# A two-helix minibinder against DnrO

Target, DnrO protein from Gammaproteobacteria: MTFRFALMISGALIAALPFGSPISAQDSGTVHEHHAAHALDLDDNDGRKWTTDASLRKGMQSIRQSFQSRLPGFREKRLESGQYEALADEVDKQLNYMFNNCDLPPEADAELHKLLAFVSGAASGLRSEENRRNGMMSLHRALDAYPEYFDHPGWAD

Starting binder, 64 residues: DEFDDEDYDEYYRQNAKFNRAISEFIDATRELIKKLPPDERKGRQKRFRRIRLLLFRALNSAFR

Structure prediction before any mutation:
Amino acid sequence: MTFRFALMISGALIAALPFGSPISAQDSGTVHEHHAAHALDLDDNDGRKWTTDASLRKGMQSIRQSFQSRLPGFREKRLESGQYEALADEVDKQLNYMFNNCDLPPEADAELHKLLAFVSGAASGLRSEENRRNGMMSLHRALDAYPEYFDHPGWAD
Amino acid sequence: DEFDDEDYDEYYRQNAKFNRAISEFIDATRELIKKLPPDERKGRQKRFRRIRLLLFRALNSAFR
């Protein structure tokens, strides 16, 4: 019988490694890099973006438009509870649409559903008075991450 | 006006835990599908789409 020792304990190494956490500058323009890598853990397609189909592109564009239309009101602290609920309703509607209509290759499909799970969590946050601010942050990050991993012509326009 | 880093990190850690569990489920079922004969893969992928949608809804319900 062959023993398999998967015990990898790097204890007692020289602890001179904890050199200074870098000073983290708060910058709203870099939210995607800092937190998308931490909370939304997607893989690319061997250095390339995943393919998209028309159903995926339509659903994501509708979510983006609905989010963008409400972003000024959110930033000015004028967005009312009913508007958060309406955004969540649109997100959930488009999630249902994409789940019923997208037909991607298996690997792209798997990565897409990781993104859509994160989007679904954002929609749930939007419906909660206590979490709606974080729901907006989460949705913003999903919309930033999407074009980094999925090939969506015309997204930047 | 900006989100506080502590509030942000806590919220994302909670959501990240659930999202990571979902991602692991998705990855595992993708690997199982790859082991099937080619003519069975499309049908099994459709079943997992349905299960994933139900899972997302169940998680949303549990959070509310």

The site is a largely helical surface of DnrO, combining nonpolar side chains such as Phe99, Phe118 and Met137 with charged ones such as Glu107, Lys114 and Arg141. The binder meets it with an N-terminal loop and two helices. All structures and binding outcomes here are computed, and none is measured.

## The N-terminal region and the helix faces

Trial 1 is F3D+Q45K. Binder Phe3 rests on target Phe74 and Met137, while Gln45 contacts target Pro106 and hydrogen-bonds to Asp109. Our calculations indicate that the pair strongly disfavors complex formation. The pose shifts, and although Lys45 forms a salt bridge with target Asp103, Asp3 finds no lasting partner. Replacing a ring with a charge on a nonpolar patch is a plausible cost, though neither mutation is isolated.

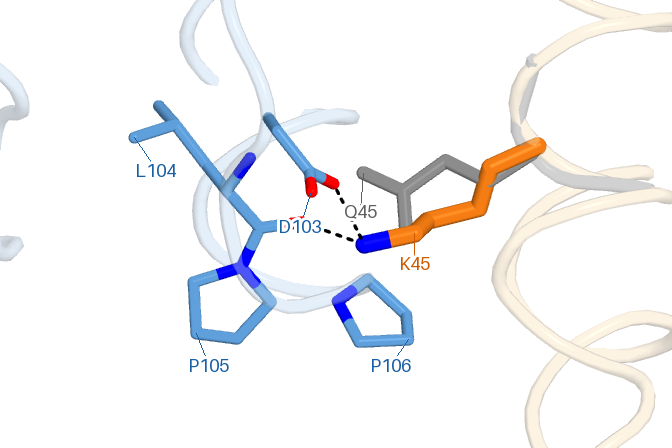
Q45K near target Asp103, Leu104 and Pro106, with the old side chain gray, the new one orange and target residues blue. The close-ups each come from a single predicted structure, whose polar contacts are dashed; the description keeps to bonds found in a majority of the models.

Trial 2, I26A, shortens a helix 1 side chain lying against target Ala110, His113 and Lys114. Taken on its own, it appears in the model to disfavor binding greatly. No reliable pose emerges, suggesting that a methyl group cannot fill the space among these residues.

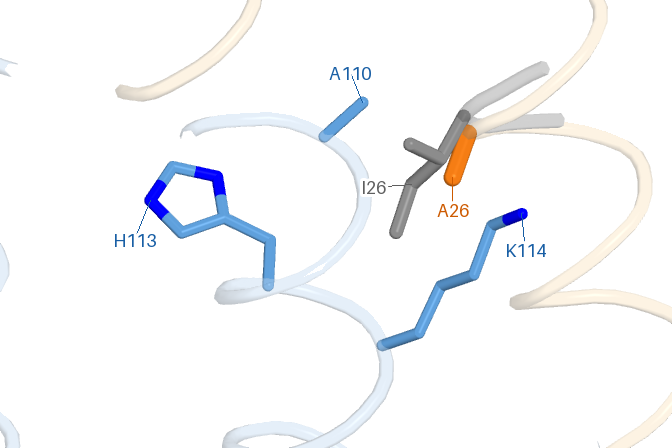
I26A overlaid near target Ala110, His113 and Lys114.

Trial 3, Y11T, replaces a helix 1 ring that leans on target Asn134. Carrying it, the binder is predicted to interact far more weakly than the best design so far. The pose moves and Thr11 keeps no steady contact, probably for lack of reach.

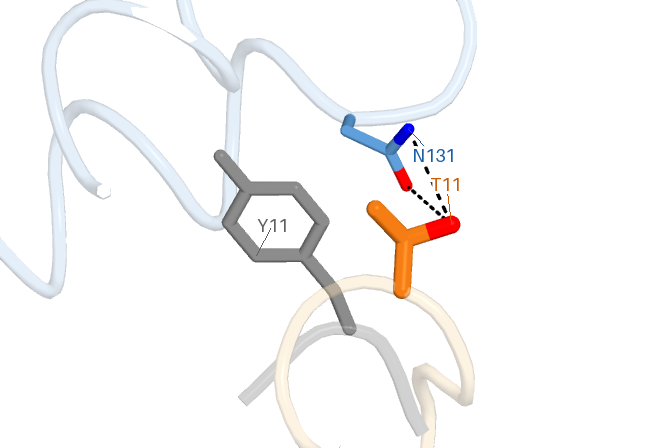
Y11T near target Asn131.

Trial 4 is N19T+R52F. Binder Asn19 only grazes target Ala117 and Phe118, whereas Arg52 forms a salt bridge with target Asp109 and a hydrogen bond with His113. The modelled variant performs much worse than the best design so far. Its placement is uncertain, so contacts cannot show which mutation is responsible.

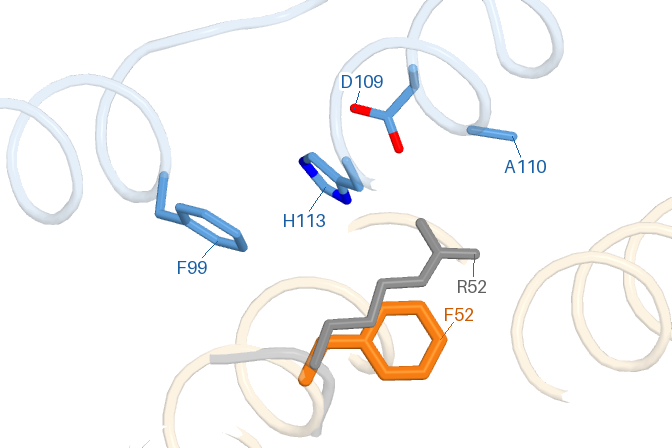
R52F overlaid near target Phe99, Asp109 and His113.

Trial 5, F3L+D5T, alters the binder's loop, where Phe3 covers target Phe74 and Met137 and Asp5 has no regular partner. Per the model, the pair probably lowers affinity sharply. No dependable pose is found. Leucine may be a poor substitute for the flat ring, but Thr5 could also contribute.

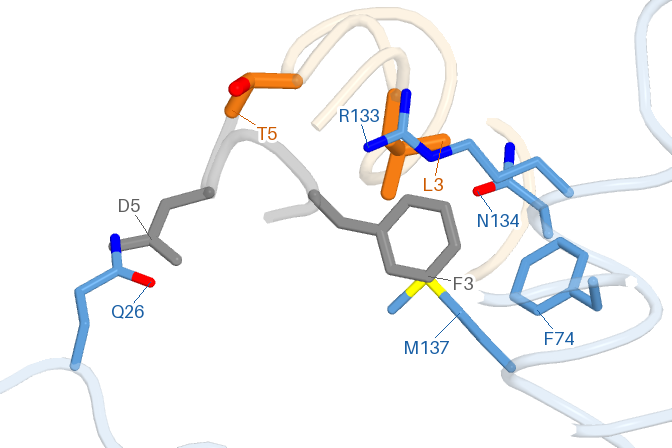
F3L+D5T overlaid near target Phe74, Arg133 and Met137.

## Around target His113 and the flanking patches

Trial 6, D5E+R52D, lengthens the binder's unengaged Asp5 and reverses the charge of Arg52, the partner of target Asp109 and His113. The predicted binding outlook is negative. In a shifted pose, Glu5 remains unengaged and Asp52 keeps the His113 contacts but lacks the salt bridge. An acid may be unwelcome near target Asp109.

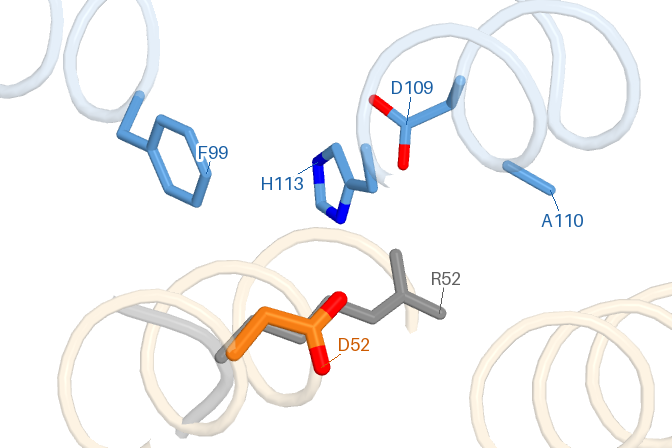
R52D near target Asp109 and His113.

Trial 7 is E2L+I26L. Binder Glu2 makes a backbone hydrogen bond with target Arg133, and Ile26 sits against target Ala110, His113 and Lys114. Our calculations indicate that complex formation is heavily disfavored. The binder cannot be placed with confidence. Together with I26A, this suggests that isoleucine's shape matters, although E2L clouds the comparison.

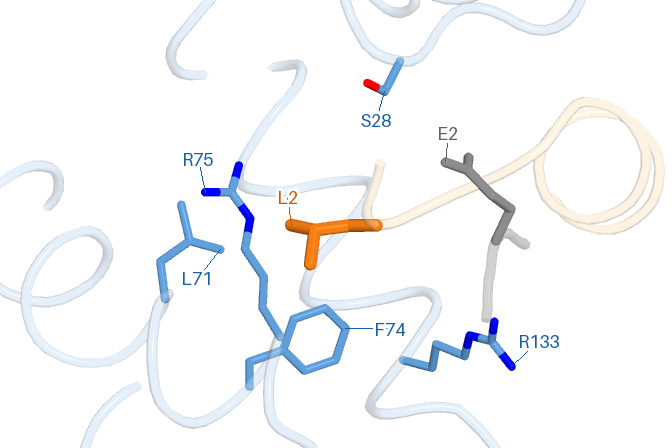
E2L overlaid near target Phe74, Arg75 and Arg133.

Trial 8 is S23G+F56M. Binder Ser23 touches target Lys114, and Phe56 spans target Phe99, His113, Leu116 and Ala117. Taken together, the mutations appear in the model to disfavor binding severely. Gly23 hardly reaches Lys114, Met56 retains only Phe99 and Ala117, and the displaced binder loses its salt bridges to target Glu107. Thinner packing and glycine's low helix propensity may both be involved.

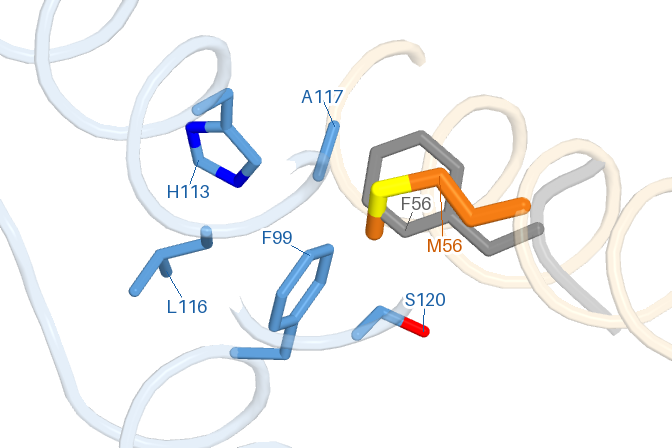
F56M near target Phe99, His113, Leu116 and Ala117.

Trial 9 is Y8V+D27Q. Binder Tyr8 lies on target Met137 and hydrogen-bonds to Arg141, while Asp27 pairs with target Lys114 close to the like-charged Glu111. Carrying both mutations, the binder is expected to interact far more weakly than the best design so far. No credible pose results. Valine lacks the ring and hydroxyl, and glutamine lacks the charge, so either could be the cause.

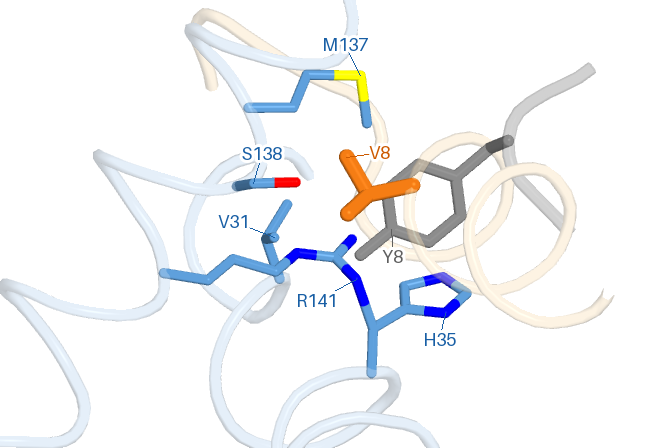
Y8V overlaid near target Met137, Ser138 and Arg141.

Trial 10, R52Y+N60F, alters helix 2, where Arg52 engages target Asp109 and His113, and Asn60 hydrogen-bonds to target Ser120 and touches Ser124. The modelled variant performs better than the best design so far and replaces it. Tyr52 lies against target Phe99 and His113, and Phe60 covers target Ser120 and Gly121, whose small size plausibly leaves room for a ring. The pose adjusts, linking binder Asp5 to target Arg133 and Tyr8 to target Ser138. The salt bridge at position 52 thus seems dispensable, though the credit cannot be divided.

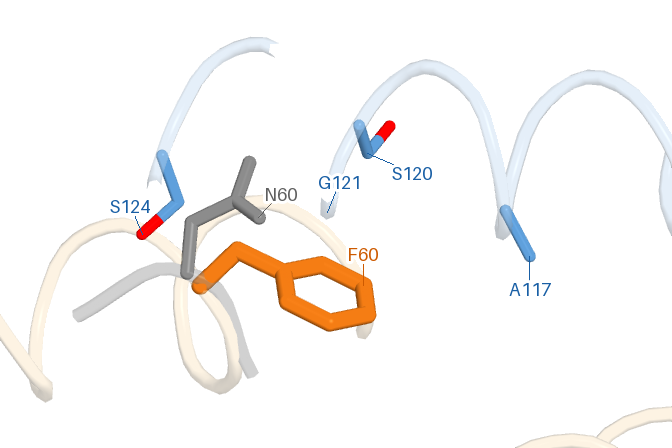
N60F near target Ala117, Ser120, Gly121 and Ser124.

## Around target Lys114 and the interface margins

Trial 11, now on the R52Y+N60F background, is D27T+L59I. Binder Asp27 pairs with target Lys114, and Leu59 touches target Ile9. Per the model, the mutations probably lower affinity. Thr27 offers Lys114 only a hydrogen bond, Ile59 has no steady partner, and the pose drifts. The lost charge pairing may account for part of this.

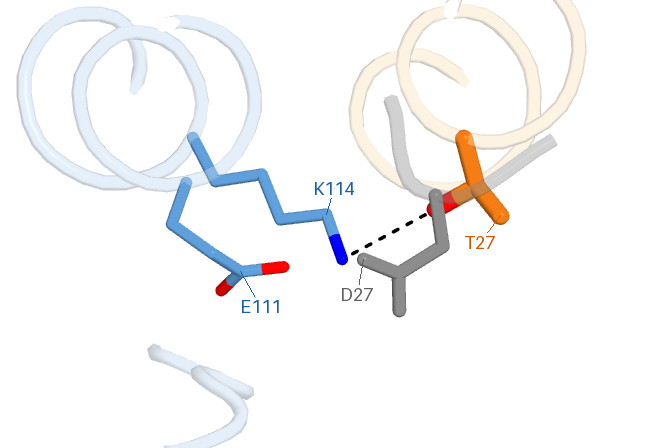
D27T near target Glu111 and Lys114.

Trial 12 is K17L+Q45E. Binder Lys17 has no persistent contact, while Gln45 hydrogen-bonds to the backbone of target Leu104 and touches Pro106 and Asp109. The predicted binding outlook is strongly negative. No trustworthy pose is obtained. Glutamate cannot donate a hydrogen bond and may repel Asp109, but K17L is not tested separately.

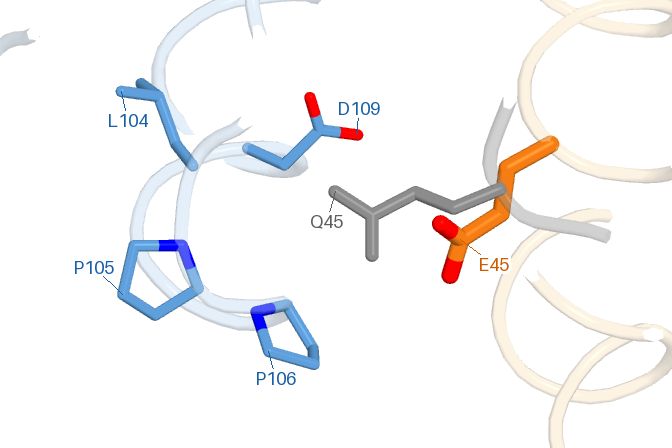
Q45E near target Leu104, Pro106 and Asp109.

Trial 13, L55Q, changes a helix 2 residue with no steady hold on the target. Our calculations indicate that it greatly disfavors complex formation. Gln55 is equally unengaged, and helix 1 even gains contacts, so the interface does not explain the result. Leucine may support the binder's own fold.

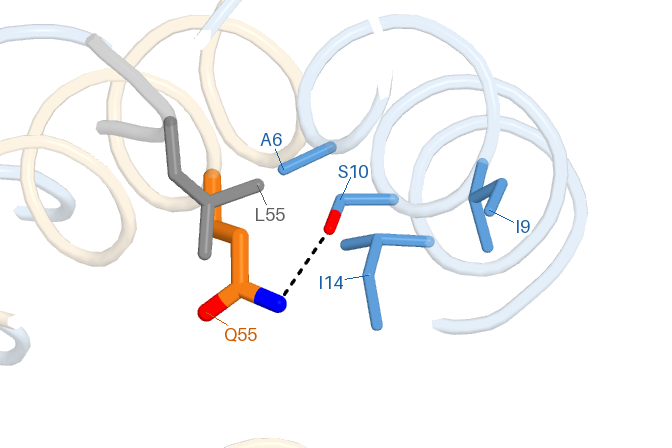
L55Q near target Ala6, Ile9, Ser10 and Ile14.

Trial 14, D27E, adds a methylene to the binder's partner for target Lys114. Taken on its own, it appears in the model to disfavor binding strongly. Glu27 keeps the salt bridge but now lies near target Asp43 rather than Glu111. Repulsion there may contribute, suggesting that length matters as well as charge.

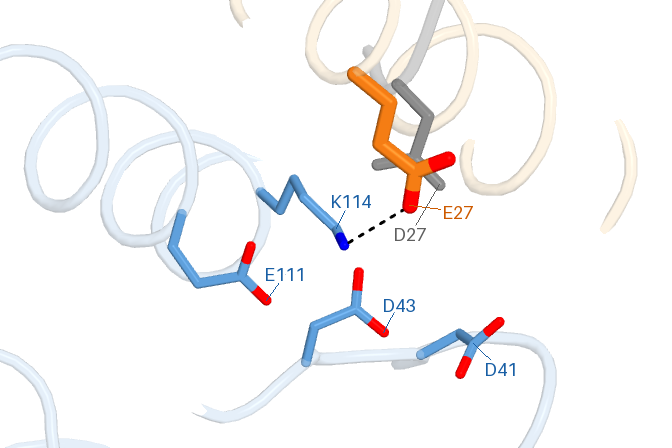
D27E near target Asp43, Glu111 and Lys114.

Trial 15, K17M+R20M, removes two helix 1 charges that lack regular target partners. Carrying the pair, the binder is predicted to interact more weakly than the best design so far. Met17 touches target Met1 and Met20 stays free, while a change of pose separates binder Tyr8 from target Asn134 and Ser138. The cost may therefore be indirect.

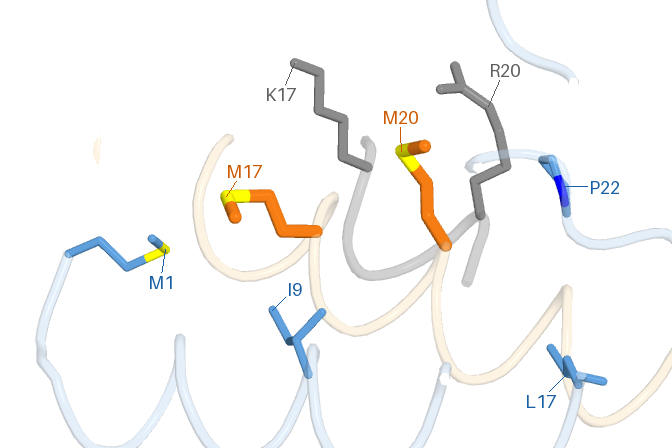
K17M+R20M near target Met1, Ile9, Leu17 and Pro22.

Trial 16, S61I, enlarges a residue near the end of helix 2 that makes no lasting target contact. The modelled variant performs far worse than the best design so far. Ile61 gains no partner, the pose shifts, and binder Arg57 loses its hydrogen bond to target Asn96. The β-branched side chain may disturb the helix end, but the contacts leave the size of the loss unexplained.

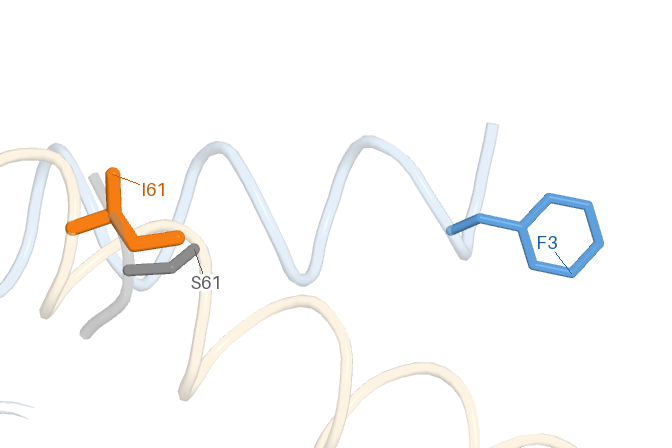
S61I near target Phe3.

## The target's Phe118 and Phe99 regions

Trial 17, N19Y, replaces a helix 1 residue that now touches target Ala39. Per the model, it probably boosts affinity, and it is carried forward. Tyr19 retains Ala39 and extends to target Ala117 and Phe118. The ring seems to fill nonpolar space that a short side chain leaves open, consistent with the result for the threonine-containing variant in trial 4.

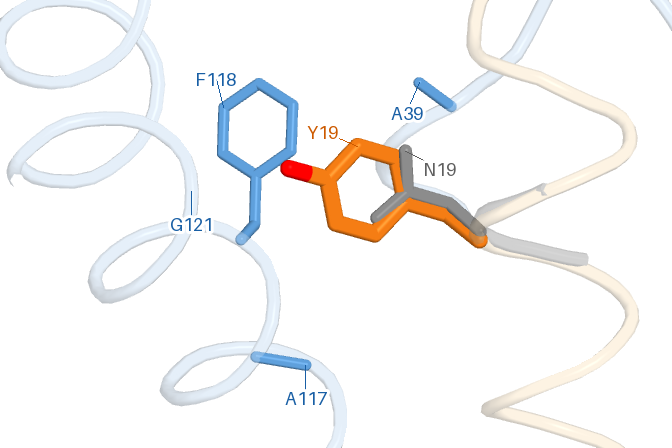
N19Y near target Ala39, Ala117 and Phe118.

Trial 18 is L53W+F63L. Binder Leu53 contacts target Phe99, and Phe63 has no stable partner. The predicted binding outlook is positive, and both mutations are kept. Trp53 spreads across target Asp92, Leu95, Asn96 and Phe99 and hydrogen-bonds to Asn96, while Leu63 remains unengaged. The indole's broad face and NH donor offer a likely explanation, although L53W is not tested alone.

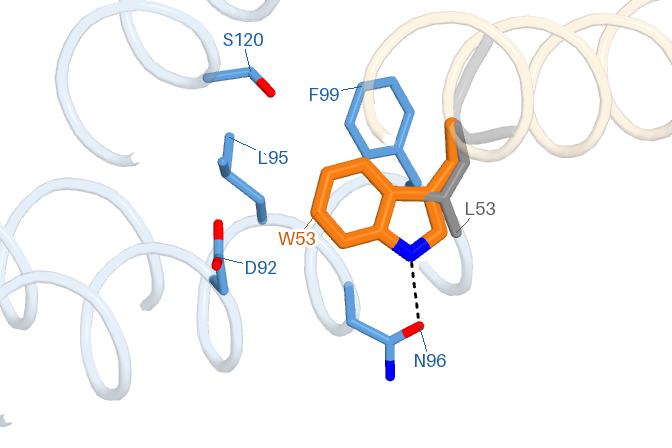
L53W near target Asp92, Leu95, Asn96 and Phe99.

Trial 19 is R13Y+Q45R. Binder Arg13 rests on target Ala37, and Gln45 touches target Pro106 and hydrogen-bonds to the Leu104 backbone. Our calculations indicate that the pair disfavors complex formation. Tyr13 merely brushes target His32 and Ala36, Arg45 keeps only Pro106, and the shifted pose breaks the salt bridge from binder Asp5 to target Arg133. Neither replacement seems to fit as closely as the original.

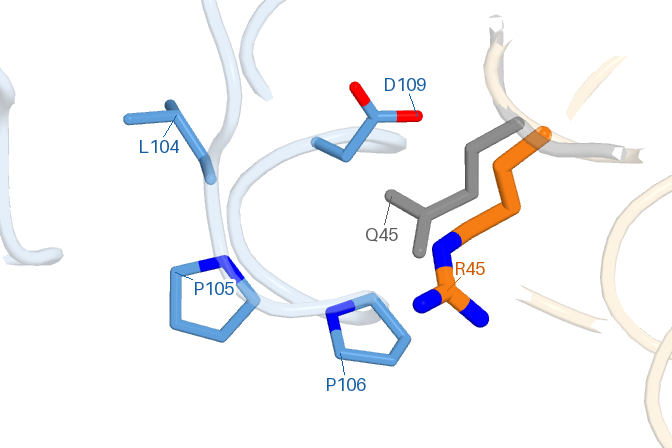
Q45R near target Leu104, Pro106 and Asp109.

## The interface as a whole

The best design overall comes from trial 18 and carries N19Y+R52Y+L53W+N60F+F63L. It has a confidently modelled interface and is predicted to bind far better than the starting binder.

Final binder: DEFDDEDYDEYYRQNAKFYRAISEFIDATRELIKKLPPDERKGRQKRFRRIYWLLFRALFSALR

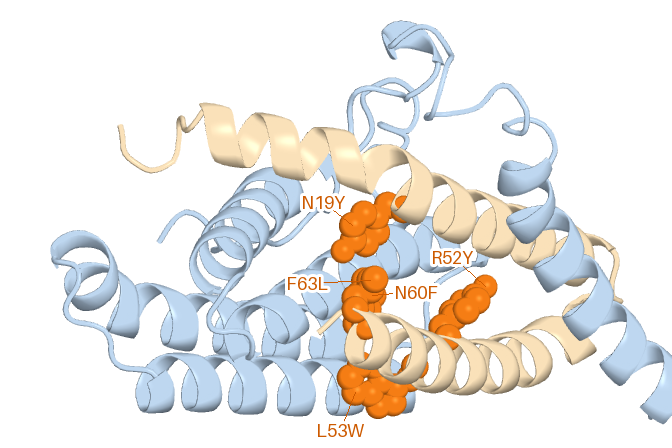
The final complex, with the target pale blue, the binder pale orange and side chains that differ from the start as orange spheres.

The predictions favor broad aromatic coverage of DnrO. On binder helix 2, Tyr52 meets target His113, Trp53 and Phe56 share target Phe99, and Phe60 covers target Ser120 and Gly121. On helix 1, Tyr19 reaches target Phe118, Tyr11 rests on target Asn134, and Ile26 fits against target Ala110, His113 and Lys114. Binder Phe3 and Tyr8 hold the region around target Met137. The favored polar contacts are a short acid at binder position 27 for target Lys114 and a neutral amide at 45 for the target Leu104 backbone.

The predictions argue against shrinking positions 11 and 26, lengthening Asp27, or introducing glutamine at 55 or isoleucine at 61, even though these last two positions have no steady target contact. On the weaker evidence of paired mutations, they also discourage removing the rings at 3, 8 and 56, placing a charge at 45, or placing an acid at 52.